Engineer: The target is a rhodanese domain-containing protein from Eubacteriales.

Target sequence: MKLLLKKYLIKYEDIKDEITVDVRTKEQYSENNVFKYNIPIMTKEEHDFLHRHLFWAEVIVIYGMIKNIKEITKDLIRVSHNKTKALIIGCSKGRLRSPTMWAYAKLIGINAKVLENGILGIKKY

Starting nanobody: QVQLQESGGGLVQAGGSLRLTCALSERNVDLFAAGWFRQPPGKEREFVASLNFVIGTTHYTDSVKGRFTISRDNAENTLYLQMNSLKTEDTAVYYCAALRLSIRSPRLGDFYWGQGTQVTVSS

The predicted pose of the binder on its target:
Amino acid sequence: MKLLLKKYLIKYEDIKDEITVDVRTKEQYSENNVFKYNIPIMTKEEHDFLHRHLFWAEVIVIYGMIKNIKEITKDLIRVSHNKTKALIIGCSKGRLRSPTMWAYAKLIGINAKVLENGILGIKKY
Amino acid sequence: QVQLQESGGGLVQAGGSLRLTCALSERNVDLFAAGWFRQPPGKEREFVASLNFVIGTTHYTDSVKGRFTISRDNAENTLYLQMNSLKTEDTAVYYCAALRLSIRSPRLGDFYWGQGTQVTVSS
């Protein structure tokens, strides 16, 4: 997974006109909303559960995607203009949530890249 | 309710092999992961191996890599730990564990433990 993902990483300064999608919780997005759209992979409650069980974080992220799959799929198709526009997918640090959403987007035929080092890694002074 | 039952522990000579078995409950529709943990004498419980049931990835603690193999028989609802090239430092009570996550319920899920099985590796 990591080696395959490496060629789909993009730095914030290299984003041009791709559509940006933040996959953090609604609450995280409301506090810091650099990206145009928010499509949460998981709810705040599910994210809190992940933090209580960090050892299982990979599995819990996948669980959140499955539980929310109907809304995620509808929103991905909508923001990508019926899969015709490329997406840049970001989460806090780019380690679990955004690679997981990227893999799903790729599976359903959407061209996507992952923001390297996540939204928290964007340098702003 | 998920119930886990370990078996296959015992006394074995260093360099030997042992296979642990964990019977999962009859209904495993909500199990997303399972694994093995161990508690050496006088120490805290530590991670050994895990299997992600959704994508099939496995993880091992460094001290068992190349010697232990976690696997699953979905038809028999059974988790295995194959332990080869056993060392005296592998002596511990081994616990099966499973992560149940609810898709249809507002409740998120639970982590379940078995009762443990003793593995003793003699020199």

Analyst: All structures and substitution effects here are inferred from predictions, not measured.

Engineer: Numbering sequentially along each chain, what does Gly109 to Tyr in the binder's CDR3 do?

Analyst: It is expected to hurt, so the starting design remains the reference. Gly109 only grazes target Phe49, and the variant has no reliable binding pose. A large ring may not fit among the present neighbours.

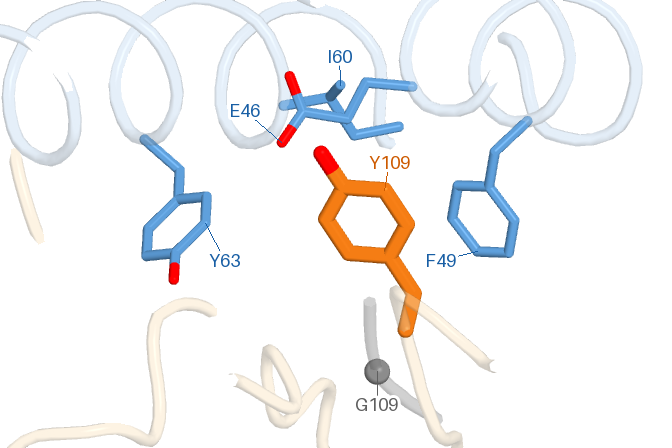
Gly109 to Tyr, with the old side chain gray, the new one orange, and target Glu46, Phe49, Ile60 and Tyr63 blue. These views use one predicted model apiece and draw its polar contacts as dashes; the text goes by what most predictions agree on, which may be fewer bonds.

Engineer: What about Leu101 to Pro in the same loop?

Analyst: Computed binding goes down. Leu101 rests against target Phe49 and Tyr63, while the proline variant cannot be placed with confidence. Proline shortens the hydrophobic reach and restricts the backbone, and either could matter.

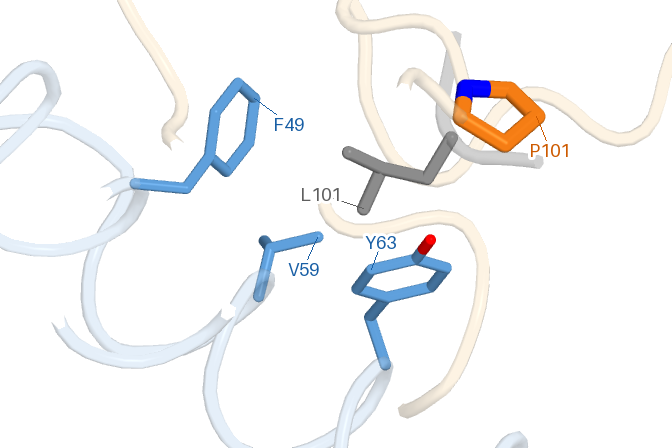
Leu101 to Pro, laid onto the reference pose, with target Phe49, Val59 and Tyr63.

Engineer: How about Asn52 to Pro in CDR2, with Ile103 to Tyr, Arg107 to Trp and Phe111 to Tyr in CDR3?

Analyst: That variant scores below the reference. Beforehand, Asn52 hydrogen-bonds to target Glu58 and touches target Val59. Ile103 meets target Tyr63 and Ile66, Arg107 skims target Tyr63 and Lys67, and Phe111 lies against target Trp56. The new contacts are uncertain, and no single substitution can be blamed.

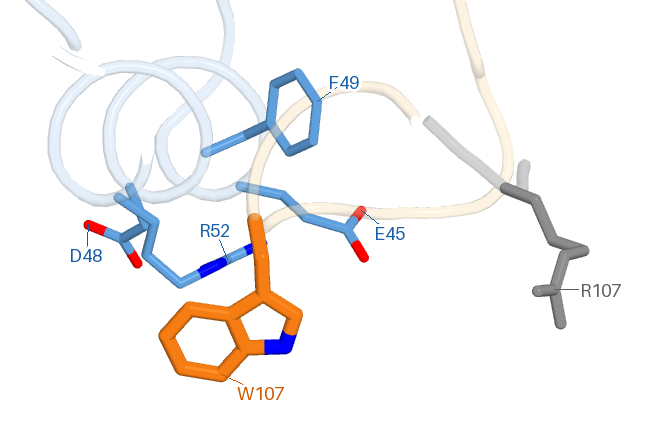
Arg107 to Trp, laid onto the reference pose, with target Glu45, Asp48, Phe49 and Arg52.

Engineer: And Arg100 to Ala in CDR3?

Analyst: It is inferior by the score. Arg100 has no stable contact with the target, and the variant's placement is unresolved, so contacts don't explain the drop.

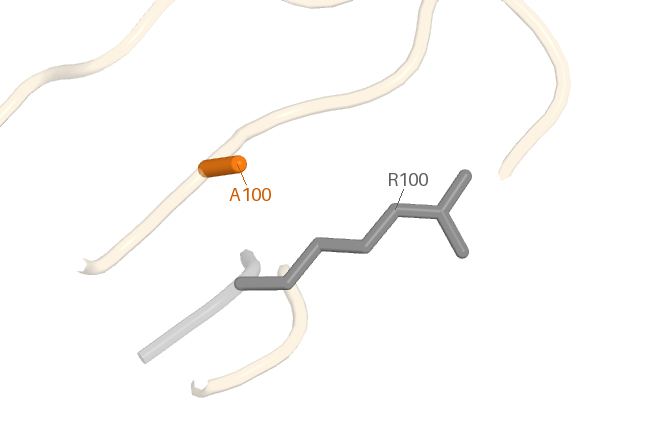
Arg100 to Ala, with no target residue close enough to draw.

Engineer: What happens with Phe32 to Leu in CDR1, His59 to Val in CDR2, and Gly109 to Tyr and Phe111 to Val in CDR3?

Analyst: Computed binding goes up, and this variant becomes the reference. Where glycine offered almost nothing, Tyr109 lies against target Glu46, Phe49, Ile60 and Tyr63. Position 111 trades target Trp56 for Phe49 and His53. Leu32 keeps target Tyr63 but lets go of target Val59, and the binder's own position 59 loses a faint contact with target Glu58.

Elsewhere, binder Leu99 takes over from Leu101 against target Phe49, and binder Asn52 and Thr57 lose their hydrogen bonds to target Glu58. Since Tyr109 alone is expected to hurt, the smaller Val111 may be making room for it, though no substitution can be credited separately.

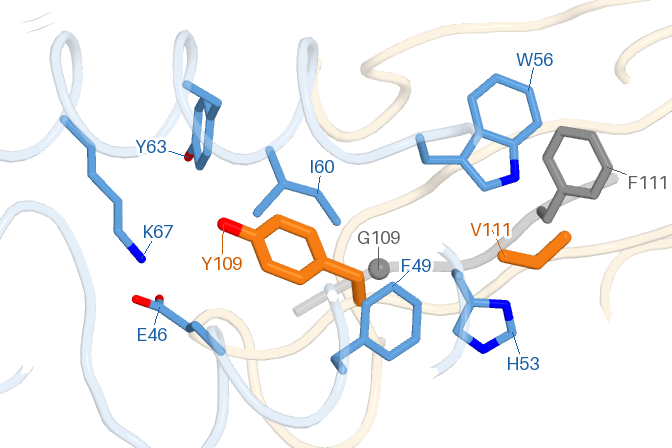
Gly109 to Tyr and Phe111 to Val, with target Glu46, Phe49, His53, Trp56, Ile60, Tyr63 and Lys67.

Engineer: From there, what does Ser102 to Gly in CDR3 do?

Analyst: It is expected to help and is carried forward. Neither residue holds a steady target contact in this background. Glycine might let the loop bend more comfortably, but the contacts offer no explanation.

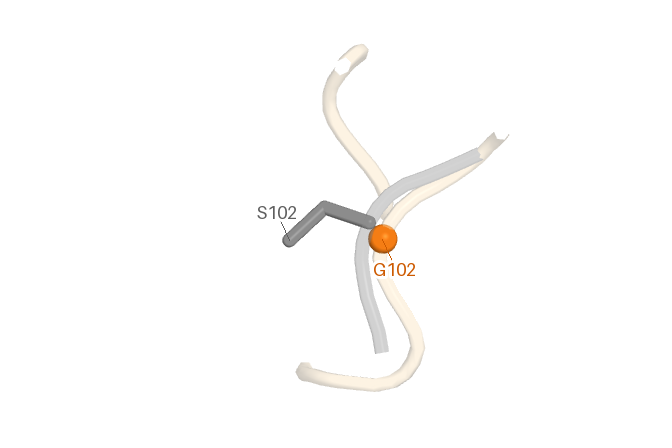
Ser102 to Gly, with no target residue near enough to show.

Engineer: And Arg100 to Ala on this reference?

Analyst: This time it scores above the reference and is kept. Position 100 still makes no lasting contact, but binder Val54 gains target Ile66, and binder Leu108 gains target Glu46. Given the opposite result in the starting design, the effect is probably indirect and dependent on the surrounding sequence.

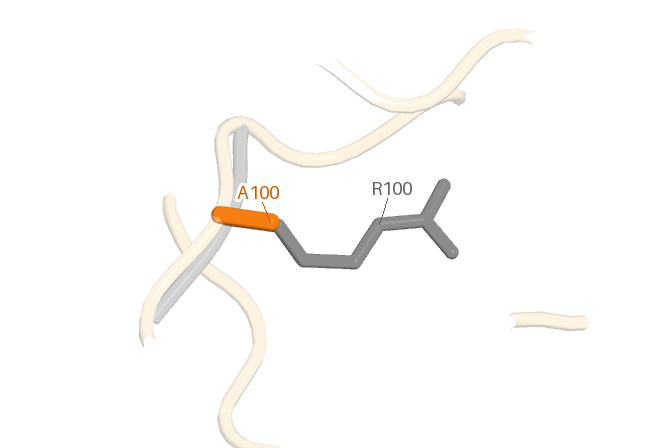
Arg100 to Ala, with no target residue within drawing range.

Engineer: Next door in CDR3, how does Leu99 to Tyr fare?

Analyst: It is expected to reduce affinity sharply, so the reference stands. Leu99 nestles among target Phe49, Trp56 and Val59, whereas the variant has no dependable pose. That hydrophobic site may be too tight for a ring tipped with a hydroxyl.

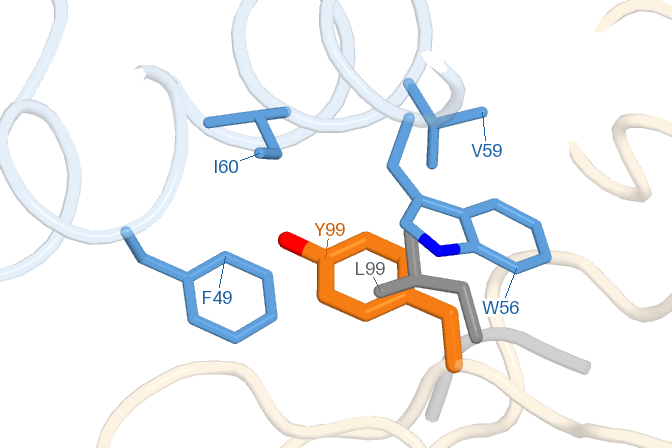
Leu99 to Tyr, with target Phe49, Trp56, Val59 and Ile60.

Engineer: What does Leu101 to Pro do in the current CDR3?

Analyst: Computed binding falls steeply. Proline keeps leucine's contact with target Tyr63, but binder Val54 loses that same tyrosine and binder Val111 loses target Phe49. With proline inferior in both backgrounds, a distorted loop is a plausible cause.

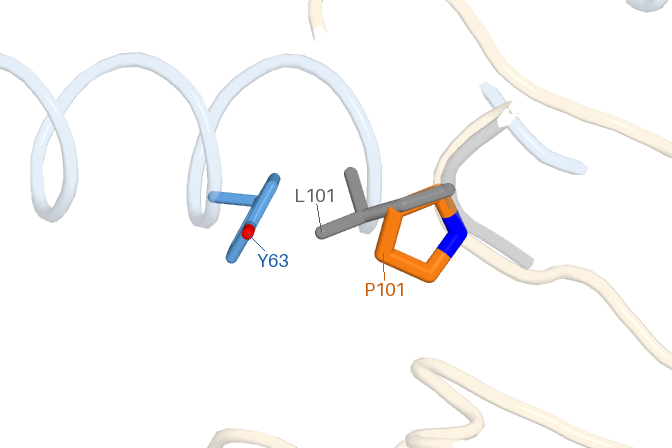
Leu101 to Pro, with target Tyr63.

Engineer: Across the CDRs, what about Leu32 to Thr, Val54 to Arg, Ile55 to Leu and Val111 to Ala?

Analyst: Together they score far below the reference. There, Leu32 touches target Tyr63, Val54 target Tyr63 and Ile66, Ile55 target Ile62, and Val111 target Phe49 and His53. The variant cannot be positioned reliably. Shrinking hydrophobic side chains and adding a charge may both cost something, but their effects are entangled.

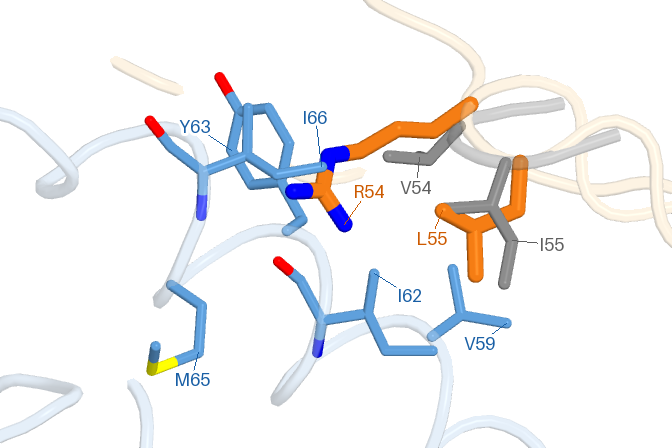
Val54 to Arg and Ile55 to Leu, laid onto the reference pose, with target Val59, Ile62, Tyr63, Met65 and Ile66.

Engineer: And Leu32 to Phe, Val59 to His, Tyr109 to Gly and Val111 to Phe, restoring the binder's original residues there?

Analyst: That is expected to hurt badly. Glycine removes the ring that meets target Glu46, Phe49, Ile60 and Tyr63, and phenylalanine adds bulk where Val111 meets target Phe49 and His53. No clear pose emerges. The reverted group evidently still matters with Ala100 and Gly102 in the binder.

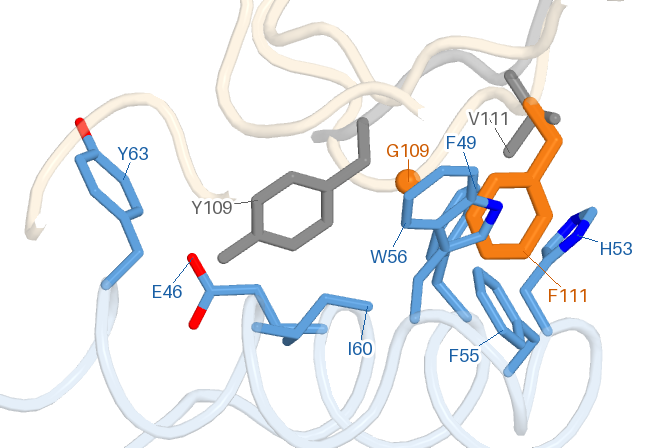
Tyr109 to Gly and Val111 to Phe, laid onto the reference pose, with target Glu46, Phe49, His53, Phe55, Trp56, Ile60 and Tyr63.

Engineer: What about Val54 to Trp in CDR2, with Leu99 to Trp, Tyr109 to Ala and Val111 to Tyr in CDR3?

Analyst: The variant is far inferior by the score, and its contacts are uncertain. Large aromatics replace Val54 beside target Tyr63 and Ile66, and Leu99 and Val111 around target Phe49, while alanine strips away Tyr109's broad surface. Crowding and lost contact could each contribute.

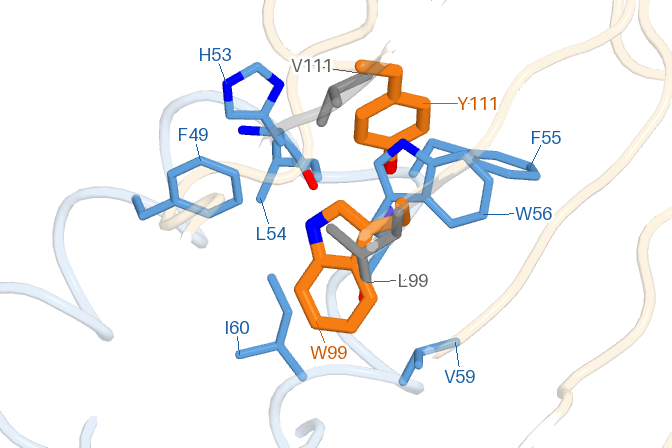
Leu99 to Trp and Val111 to Tyr, laid onto the reference pose, with target Phe49, His53, Leu54, Phe55, Trp56, Val59 and Ile60.

Engineer: And the binder's Tyr109 to Leu by itself?

Analyst: It is expected to reduce affinity. Leucine retains target Phe49, Ile60 and Tyr63 but misses Glu46. Binder Leu108 also loses target Glu45 and Glu46, and binder Val54 loses target Tyr63. Leucine seems to cover the hydrophobic part of the site, while tyrosine's longer, polar-tipped side chain suits its acidic edge too.

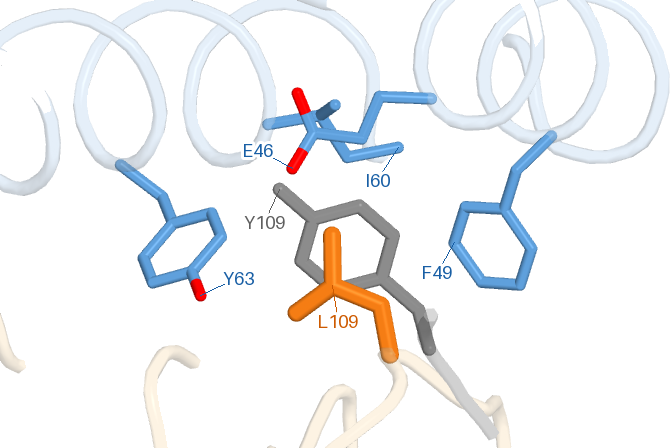
Tyr109 to Leu, with target Glu46, Phe49, Ile60 and Tyr63.

Engineer: How does Leu99 to Arg in CDR3 compare?

Analyst: It scores far below the reference, with no trustworthy pose. Arginine would bring a charge into leucine's place among target Phe49, Trp56 and Val59. Like tyrosine, it is longer and more polar, suggesting that this site prefers a compact hydrophobic residue.

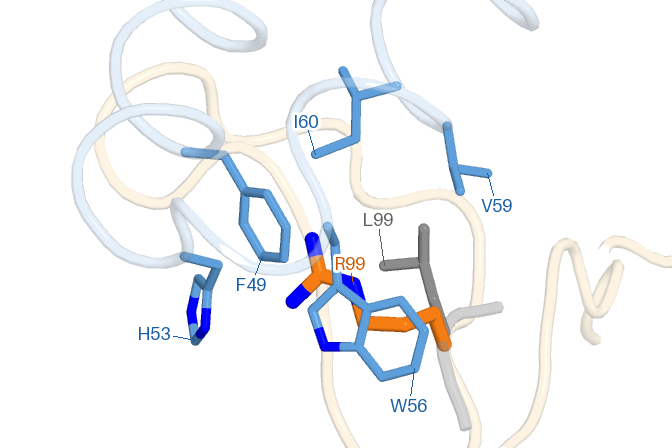
Leu99 to Arg, laid onto the reference pose, with target Phe49, His53, Trp56, Val59 and Ile60.

Engineer: What if the binder takes Leu32 to Phe, Ile55 to Thr, Tyr109 to Gly and Val111 to Phe?

Analyst: Computed binding drops a long way, and the placement is again uncertain. This removes the Tyr109 and Val111 pairing around target Phe49, enlarges Leu32 beside target Tyr63, and puts a polar residue where Ile55 meets target Ile62. Because it largely repeats the earlier reversion, it says little about threonine itself.

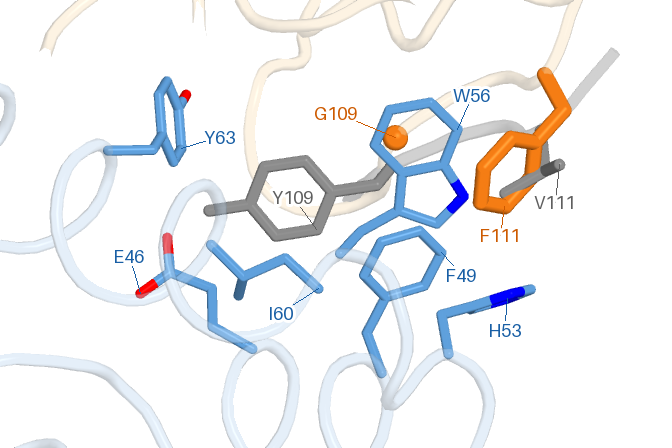
Val111 to Phe and Tyr109 to Gly, with target Glu46, Phe49, His53, Trp56, Ile60 and Tyr63.

Engineer: What does Asn52 to Asp in CDR2 do?

Analyst: It is expected to hurt greatly. Both residues touch target Val59, and the only contact lost is between binder Leu108 and target Glu46, which hardly explains so large a change. The new negative charge might be repelled by target Glu58 or be costly to bury.

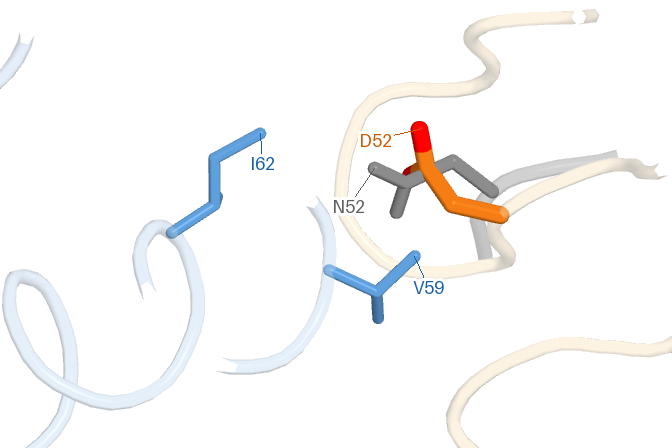
Asn52 to Asp, with target Val59 and Ile62.

Engineer: And Leu32 to Asp in CDR1?

Analyst: By the score, it is far inferior. Leu32 leans on target Tyr63, and the variant finds no convincing pose. A short, charged side chain that prefers water is probably a poor partner for that ring.

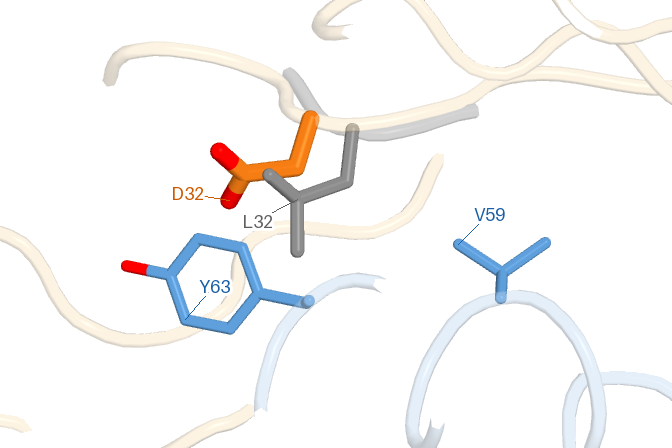
Leu32 to Asp, with target Val59 and Tyr63.

Engineer: What about its neighbour, Ala33 to Lys?

Analyst: Computed binding goes down. Alanine sits against target Trp56 and Val59. Lysine instead lies along target Phe55 and Glu58, with a hydrogen bond to the Phe55 backbone and a salt bridge to Glu58. The pose shifts: binder Val111 gains target Trp56, but Val54 loses target Tyr63 and Ile66, and Leu108 loses target Glu45. The new polar bonds apparently don't repay that displacement.

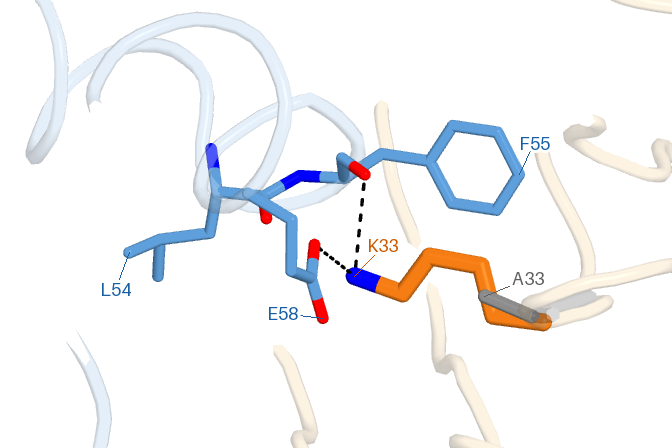
Ala33 to Lys, with the old binder laid onto the new pose, beside target Leu54, Phe55 and Glu58.

Engineer: Which design is best overall?

Analyst: The one carrying Phe32 to Leu, His59 to Val, Arg100 to Ala, Ser102 to Gly, Gly109 to Tyr and Phe111 to Val. It scores far above the start, and its predicted interface is moderately confident.

Its sequence: QVQLQESGGGLVQAGGSLRLTCALSERNVDLLAAGWFRQPPGKEREFVASLNFVIGTTVYTDSVKGRFTISRDNAENTLYLQMNSLKTEDTAVYYCAALALGIRSPRLYDVYWGQGTQVTVSS

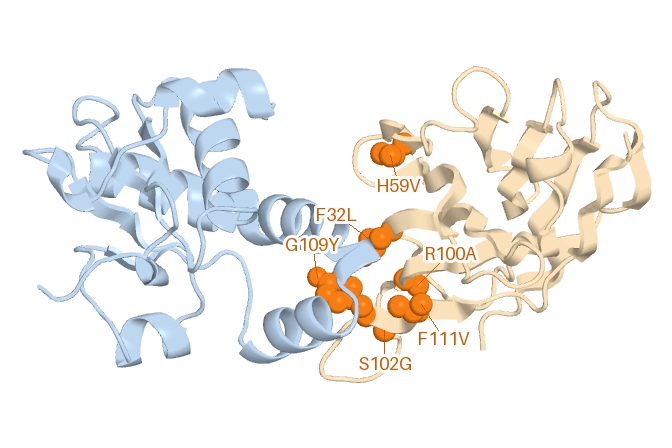
The whole final complex, with the target pale blue, the binder pale orange, and side chains that differ from the start as orange spheres.

Engineer: So what does this target want from a binder?

Analyst: The predictions favor closely fitted hydrophobic side chains across a mostly helical surface. In CDR3, that means leucine at 99 among target Phe49, Trp56 and Val59, and tyrosine at 109, spanning target Glu46 to Tyr63, alongside a small valine at 111. Leu108 covers target Glu45 and Glu46. Small residues at 100 and 102 appear to help indirectly, with Ala100 favored only in the remodelled background.

Aliphatic residues at binder positions 32, 54 and 101 surround target Tyr63, and Ile55 meets target Ile62. A small Ala33 and a neutral Asn52 suit target Val59. Framework Phe37 and Phe47 cover target Phe55, and Ala97 touches target Trp56, although no variant tests those positions.

The predictions disfavor longer, more polar residues at binder position 99, proline at 101, aspartate at 32 or 52, and lysine at 33 despite its salt bridge. They also disfavor adding Tyr109 alone to the starting design, so that ring is best chosen together with its neighbours.